# Redesigning a nanobody against bacterial arsenate reductase

The surface covered by the starting nanobody ran from an exposed helix of arsenate reductase, through a turn, to the edge of a β-strand, and took in part of a second helix near the C-terminus.

Target: MPLTVTLYHNNRCSKSRAALSLLQVRGVKTKVVDYLHSPPSFDELQSIFEKLGAESPRVMMRVKDDLYCELGLDNPDLSNDDLLRAVAEHPKLLERPIVVSGDKAAIGRPLENIEALL

Starting nanobody: QVQLQESGGGLVQAGGSLRLSCAASGRTISDLNMGWFRKAPGKEREFVAAILADGGSTYYADSVKGRFAFSRDNAKNTVYLQMNSLKPEDTAVYYCVAAPPNTDSDEEIEPERYWGQGTQVTVSS

The two are predicted to dock like this:
Amino acid sequence: MPLTVTLYHNNRCSKSRAALSLLQVRGVKTKVVDYLHSPPSFDELQSIFEKLGAESPRVMMRVKDDLYCELGLDNPDLSNDDLLRAVAEHPKLLERPIVVSGDKAAIGRPLENIEALL
Amino acid sequence: QVQLQESGGGLVQAGGSLRLSCAASGRTISDLNMGWFRKAPGKEREFVAAILADGGSTYYADSVKGRFAFSRDNAKNTVYLQMNSLKPEDTAVYYCVAAPPNTDSDEEIEPERYWGQGTQVTVSS
Repeated sequence: MPLTVTLYHNNRCSKSRAALSLLQVRGVKTKVVDYLHSPPSFDELQSIFEKLGAESPRVMMRVKDDLYCELGLDNPDLSNDDLLRAVAEHPKLLERPIVVSGDKAAIGRPLENIEALL
Repeated sequence: QVQLQESGGGLVQAGGSLRLSCAASGRTISDLNMGWFRKAPGKEREFVAAILADGGSTYYADSVKGRFAFSRDNAKNTVYLQMNSLKPEDTAVYYCVAAPPNTDSDEEIEPERYWGQGTQVTVSS
């Protein structure tokens, strides 16, 4: 079957644009999600987190964003679900680019992380 | 519509070098993401390298990292693949590809790609 991936994308982000460009050169059919205007649901974010295989949702969050600090999200007592709900409520907190392929996902920082999914 | 013409292939001994060229017409390469792929007998076509329109960043398959260098010359509308420390495993037909950027959101994008005719690289042991 042809490989189809989902890219969580912000066109104003140079690394997100580079991810899309690489997928296009690789000939990978891509569903582009403009997550700021079509925000992922909590269930969708939970799925991404599971596919990343990371220990904390913080890997998929923009932890240096002012909003992250304003919401107190560095608090170690917050659960994974607490963090994912914060991203669902505030989509700008989502780190980008994120590529999802089947049961795996990667954050394109560095962009080479995406190569492992291809 | 983009047309691509590869050149620079040939026969070389292991450890040698070749430089592949890909001249583009119909569009300016500065507007295009460019790539090299290769097809060896009995294997599927595989990714070798990319050079991206935005910023000119380059990306390489693990098998060629550190040995191959992708560059472009906008004035000549040509991209180059410098291949050093060649190995018999590098034997393949090398294809240049151009992929115009597509920024549509919330749509499935089927990448539009334009291919050259290919140039044979043979690395003898």

Residues are numbered sequentially along each chain, without an antibody scheme. All structures and binding effects described here were predicted by computer, and none was measured at the bench.

The binder's CDR1, CDR2 and framework met the helix around target S21 and V25, and CDR2 also reached target L111 and E112. CDR3 paired backbone to backbone with target T30 and V32. Each mutant was built on the current lead and compared with it.

## D54E/D104V

In CDR2, D54 formed a salt bridge with target R17. In CDR3, D104 only grazed target V32.

After D54E/D104V, the binder was predicted to bind tighter, and it became the current lead. E54 kept the salt bridge, while V104 settled against target V32. A nonpolar side chain plausibly suited that valine better than a carboxylate, although the replacements were not separated.

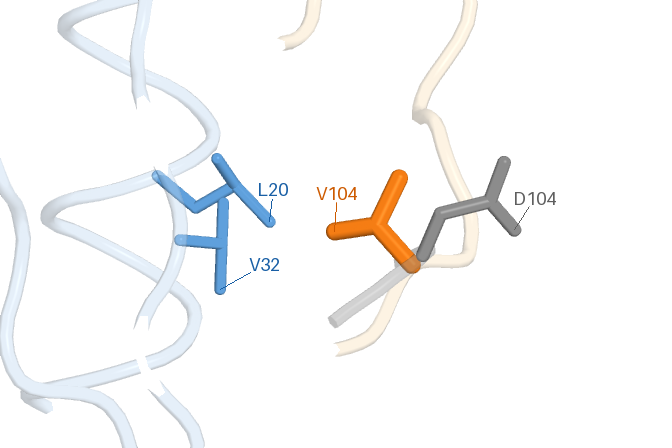
D104V beside target L20 and V32, with the old side chain gray, the new one orange and target residues blue. Dashes in these pictures mark polar contacts in a single prediction; the description keeps to bonds found in a majority of the models.

## N33Y/R113D

Binder N33, in CDR1, hydrogen-bonded to target S21 and touched V25. R113, in CDR3, bonded to the backbone of target V25 and R26.

Carrying N33Y/R113D, the binder was predicted to be far weaker than the current lead. No reliable complex emerged. Tyrosine may have crowded the helix, and aspartate cannot donate hydrogen bonds as arginine does.

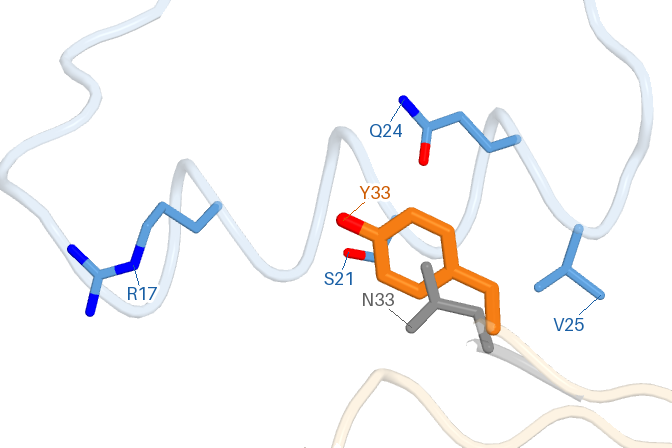
N33Y superposed on the lead's pose, near target R17, S21, Q24 and V25.

## A50E/A99P/E107Y/I109V

Binder A50 (CDR2) and A99 (CDR3) rested against target V25, with A99 also touching Q24. E107 and I109 paired with the backbone of target V32 and T30, respectively.

Introducing these replacements lowered predicted binding sharply. E50 gained a salt bridge to target R26, but Y107 and V109 lost the strand pairing, and binder N33 and F37 left target V25. The new charge pair apparently could not offset those losses.

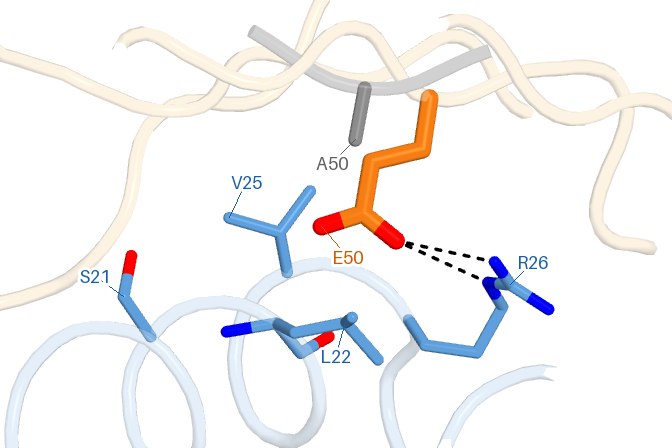
A50E among target S21, L22, V25 and R26.

## L52N/E54D/N102L

In CDR2, L52 lay against target A18 and S21, and E54 paired with R17. In CDR3, N102 hydrogen-bonded to target Q24.

After L52N/E54D/N102L, the binder was expected to bind about as before, so the lead stayed. N52 made little contact, D54 retained the salt bridge, and L102 touched target Q24 and V32. Losses and gains may have cancelled, and either acid seemed able to reach target R17.

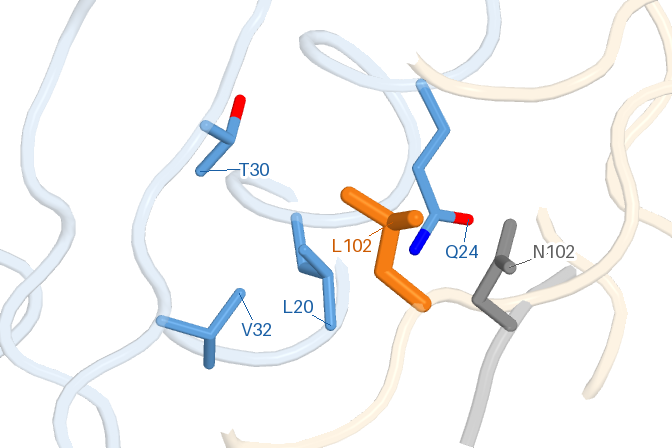
N102L with target L20, Q24, T30 and V32.

## N33D/E108D/R113Q

Binder N33 bonded to target S21, and E108 in CDR3 touched target T4 and K31. R113 bonded to the backbone of target V25 and R26 and lay against V25 and G27.

Carrying these replacements, the binder was computed to be weaker than the current lead. D33 preserved its contacts, but D108 reached only target K31, and Q113 kept only the bond to V25. Binder F37 and A50 also left target V25, so thinner coverage there was a possible cause.

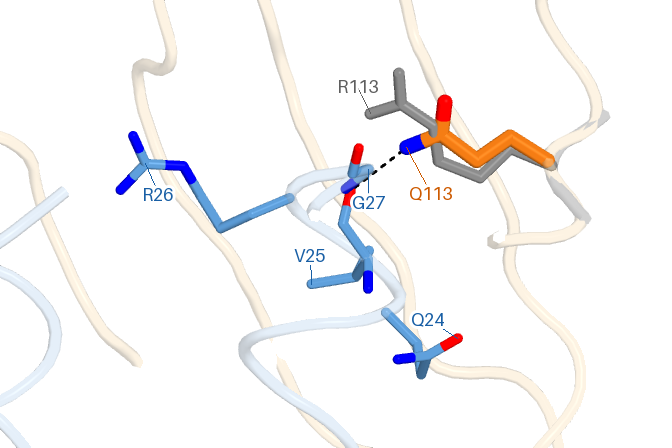
R113Q beside target Q24, V25, R26 and G27.

## L52M/Y59H/N102I/E110R

In CDR2, L52 touched target A18 and S21, and Y59 touched target L111 and E112. In CDR3, N102 bonded to target Q24, and E110 brushed K29.

Introducing this set lowered predicted binding. M52 traded target A18 for L22, H59 traded E112 for a hydrogen bond to E115, and I102 touched Q24 without bonding. R110 put a positive charge near target K29, and that repulsion may have contributed.

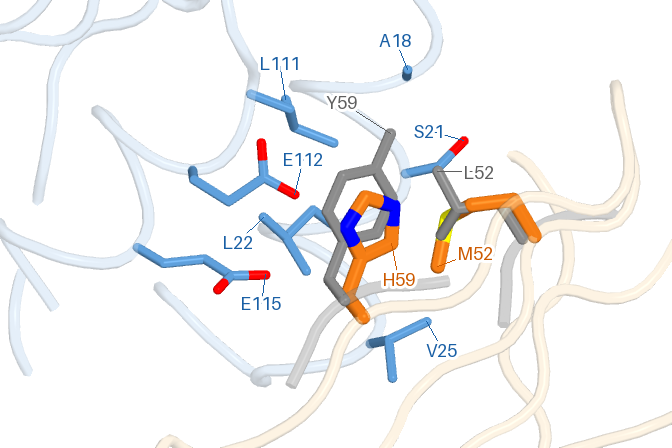
Y59H and L52M with target A18, S21, L22, V25, L111, E112 and E115.

## N33R/D106E/E107L/P111L

Binder N33 bonded to target S21. In CDR3, D106 bonded to target S38 and the D34 backbone, E107 paired with V32, and P111 nestled against the turn at target Q24, G27 and V28.

After these replacements, the binder was predicted to bind far more loosely, with no dependable placement on the target. Several anchoring residues had changed together, so the cause could not be narrowed down.

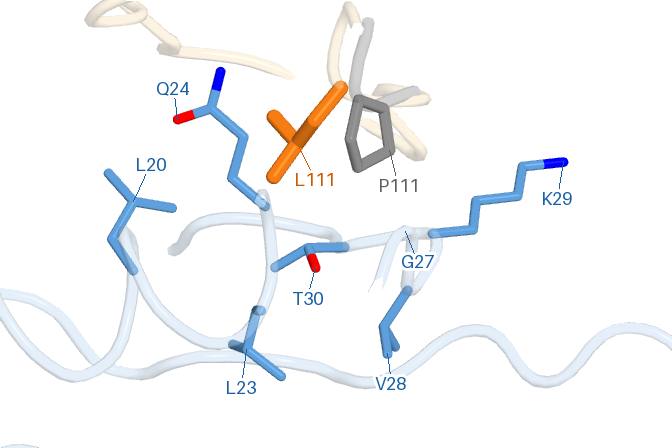
P111L near target L20, L23, Q24 and G27 through T30.

## G35Y/A50T/A99G/P111L

Binder G35 (CDR1), A50 and A99 surrounded target V25, although G35 hardly reached it. P111 sat on the adjoining turn.

Carrying this set, the binder was expected to be much weaker than the current lead. Its position could not be modelled with confidence. The small residues may have formed a recess for target V25 that larger ones obstructed, though P111L was again a suspect.

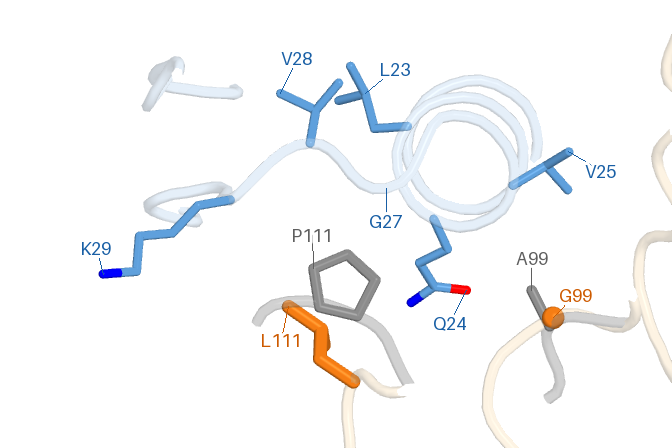
P111L and A99G superposed on the lead's pose, near target Q24, V25, G27 and V28.

## L52Y/Y59F/S105R

Binder L52 contacted target A18 and S21, and Y59 contacted target L111 and E112. S105, in CDR3, skimmed target V32.

Introducing L52Y/Y59F/S105R reduced predicted binding. Both aromatic rings made wider contact, including with target L22, and R105 formed a salt bridge with target D34. However, binder N33 and R113 no longer lay against target V25, and N102 eased away from Q24. Gains at the edges may have cost fit at the centre.

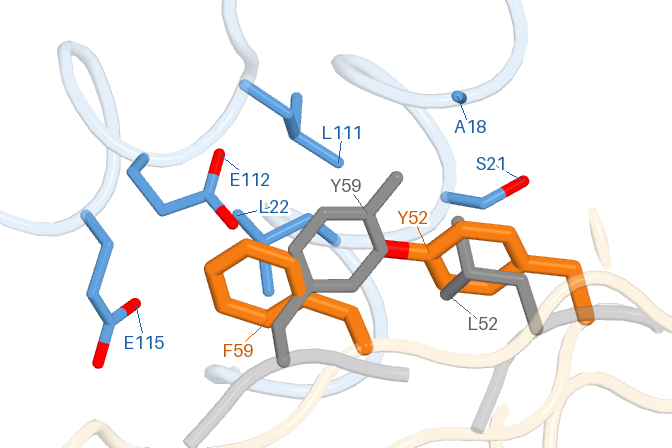
L52Y and Y59F with target A18, S21, L22, L111, E112 and E115.

## N102V/V104D

Binder N102 hydrogen-bonded to target Q24, and V104 rested on target V32.

After N102V/V104D, predicted binding was essentially unchanged, and the lead was retained. V102 still touched target Q24, while D104 had no lasting contact. The contacts did not explain the tie, which cautioned against crediting the earlier gain to V104 alone.

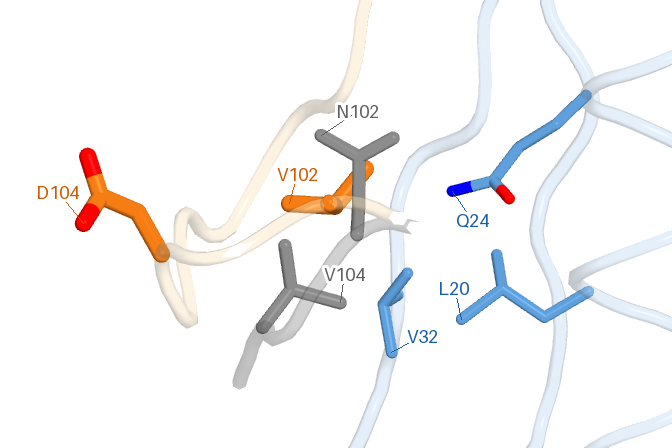
N102V and V104D near target L20, Q24 and V32.

## Y59R/E107G/E108I/I109Y

Binder Y59 lay against target L111 and E112. E107 and I109 paired with the target strand, while E108 touched target T4 and K31.

Carrying these replacements, the binder was predicted to be stronger, and it became the current lead. R59 stayed against target L111 and formed salt bridges with E112 and E115, a plausible benefit of bringing positive charge to an acidic patch. G107 and Y109 preserved the strand pairing, Y109 covered target V32, and I108 lay along target K29 and K31. No single replacement could be given the credit.

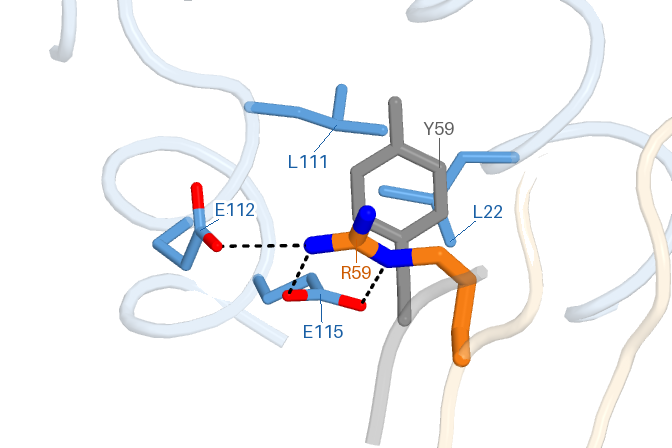
Y59R with target L22, L111, E112 and E115.

## P101V/N102I/R113L

In CDR3, P101 and N102 now only grazed target Q24. R113 bonded to the backbone of target V25 and R26 and touched G27.

Introducing P101V/N102I/R113L raised predicted binding, making this mutant the current lead. V101 had no persistent contact, I102 rested on target Q24, and L113 exchanged the hydrogen bonds for nonpolar contact with V25. Binder T103 and V104 newly engaged target N11, the latter through a backbone hydrogen bond. Removing the proline may have let the loop settle, though the replacements were not tested singly.

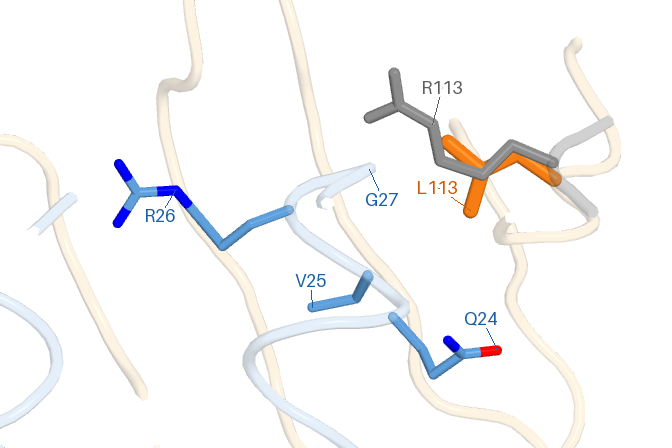
R113L beside target Q24, V25, R26 and G27.

## V97T/G107Y/Y109L

At the base of CDR3, V97 scarcely reached target V25. G107 and Y109 paired with the target strand, and Y109 also covered V32.

After these replacements, the binder was predicted to bind much more loosely. The pairing survived, but T97 had no steady contact, L109 did not cover target V32, and binder V104 lost its bond to target N11. Bulk at binder position 107 or reduced coverage of target V32 may have been responsible.

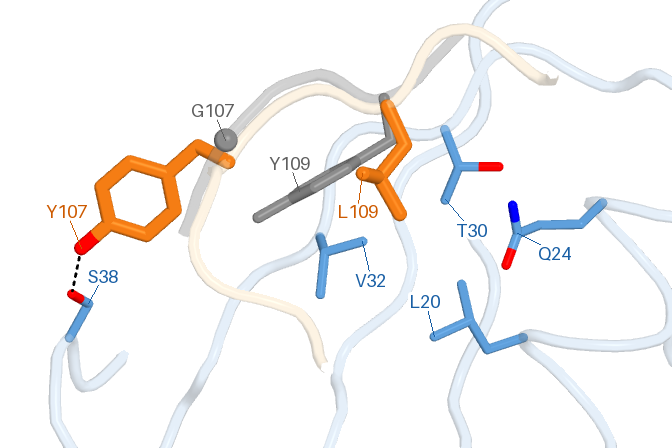
Y109L and G107Y with target L20, Q24, T30, V32 and S38.

## T103P/V104E/G107Y

Binder T103 touched target N11. V104 bonded to that residue and sat among target H9, L20 and V32, while G107 paired with V32.

Carrying this set, the binder was computed to be far weaker than the current lead. P103 lost contact, E104 touched only target N11, and Y107 kept the pairing. A carboxylate probably suited the largely nonpolar site poorly. Aspartate had been tolerated there, but before the loop engaged target N11. G107Y also remained a suspect.

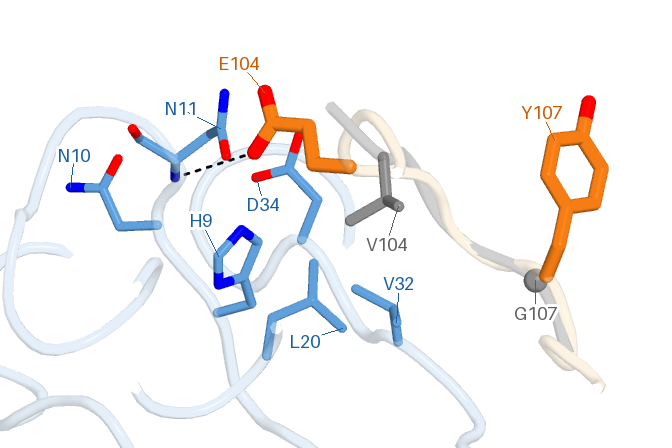
V104E and G107Y with target H9, N11, L20, V32 and D34.

## N33S/D106N/E110S/P111I

Binder N33 bonded to target S21, and D106 to target D34 and S38. E110 now formed a salt bridge with target K29, and P111 spanned target Q24, G27, V28 and K29.

Introducing these replacements greatly lowered predicted binding. N106 kept its hydrogen bonds, but S33 lost the bond to target S21, S110 lost the salt bridge, and I111 touched only Q24. The loop also released target N11. These losses together probably explained the drop.

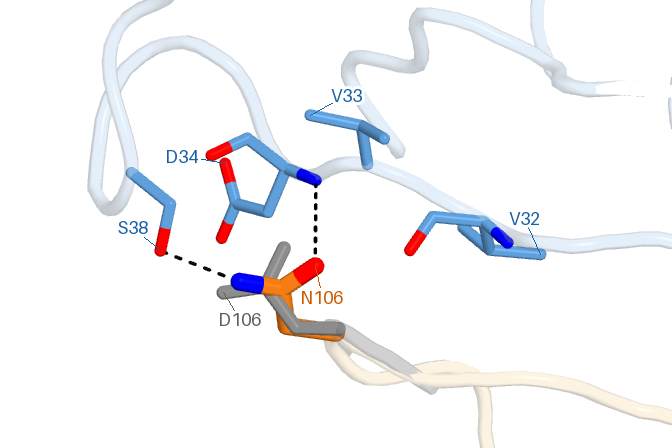
D106N beside target V32, V33, D34 and S38.

## G35R/P111F/L113F

Binder G35 lay just within reach of target V25, L113 rested on it, and P111 covered the neighbouring turn.

After G35R/P111F/L113F, the binder was expected to bind far more loosely. It adopted a different pose, with F111 spread across target L20, L23, Q24, T30 and V32, and R35 and F113 near Q24. The larger side chains probably did not fit the earlier arrangement.

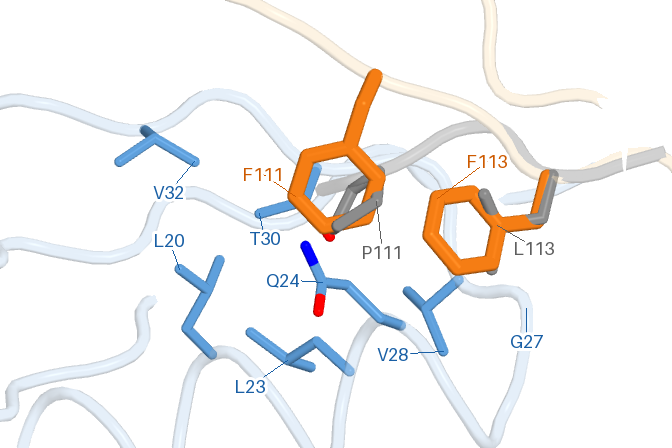
P111F and L113F, with the lead superposed on the mutant's pose, near target L20, L23, Q24, T30 and V32.

## L52D/T103I/Y109K/P111A

Binder L52 touched target A18 and S21, and T103 touched N11. Y109 paired with target T30 and covered V32, while P111 sat on the turn.

Carrying these replacements, the binder was predicted to be much weaker than the current lead, and no trustworthy complex was obtained. Charges had replaced nonpolar contacts, and losing the proline may have loosened CDR3.

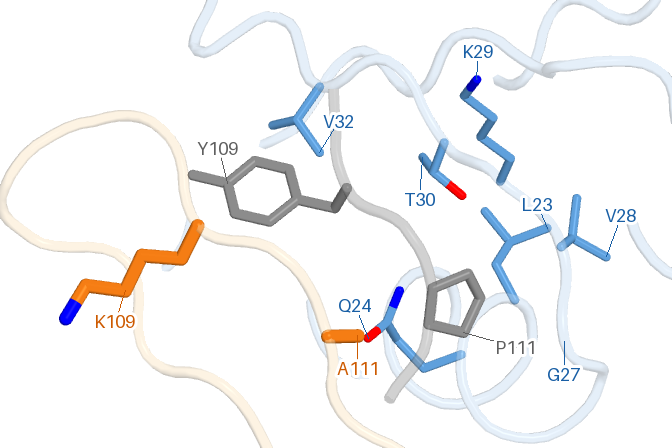
P111A and Y109K superposed on the lead's pose, near target Q24, G27, V28, K29, T30 and V32.

## The final design

The best design carried D54E/D104V, Y59R/E107G/E108I/I109Y and P101V/N102I/R113L. It was predicted to bind far better than the starting nanobody, with a confidently modelled interface.

Final nanobody: QVQLQESGGGLVQAGGSLRLSCAASGRTISDLNMGWFRKAPGKEREFVAAILAEGGSTRYADSVKGRFAFSRDNAKNTVYLQMNSLKPEDTAVYYCVAAPVITVSDGIYEPELYWGQGTQVTVSS

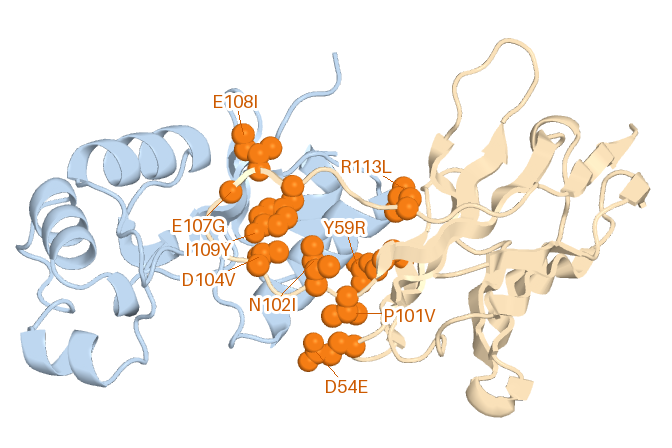
The final complex, with the target pale blue, the binder pale orange and side chains that differ from the start as orange spheres.

## What the predictions favored

Because replacements always came in groups, these preferences were inferences. Along the target strand, the predictions favored CDR3 backbone pairing through G107 and Y109, with D106 bonding to target D34 and S38. Uncharged side chains filled out this region: binder V104 among target H9, L20 and V32, I102 on Q24, I108 along K29 and K31, and Y109 over V32.

At the helix and turn, they favored binder N33 at target S21, small residues at binder positions 35, 50 and 99, L52 against target A18, L113 against V25, and P111 on the turn. Around the rim, they favored complementary charges: an acid at binder position 54 for target R17, R59 for target E112 and E115, and E110 for target K29.

Every mutant that replaced binder N33 or P111, or put tyrosine or leucine at position 107, had weaker predicted binding. The predictions also argued against crowding target V25, placing positive charge beside target K29, and adding peripheral contacts at the expense of the central helix or the strand pairing.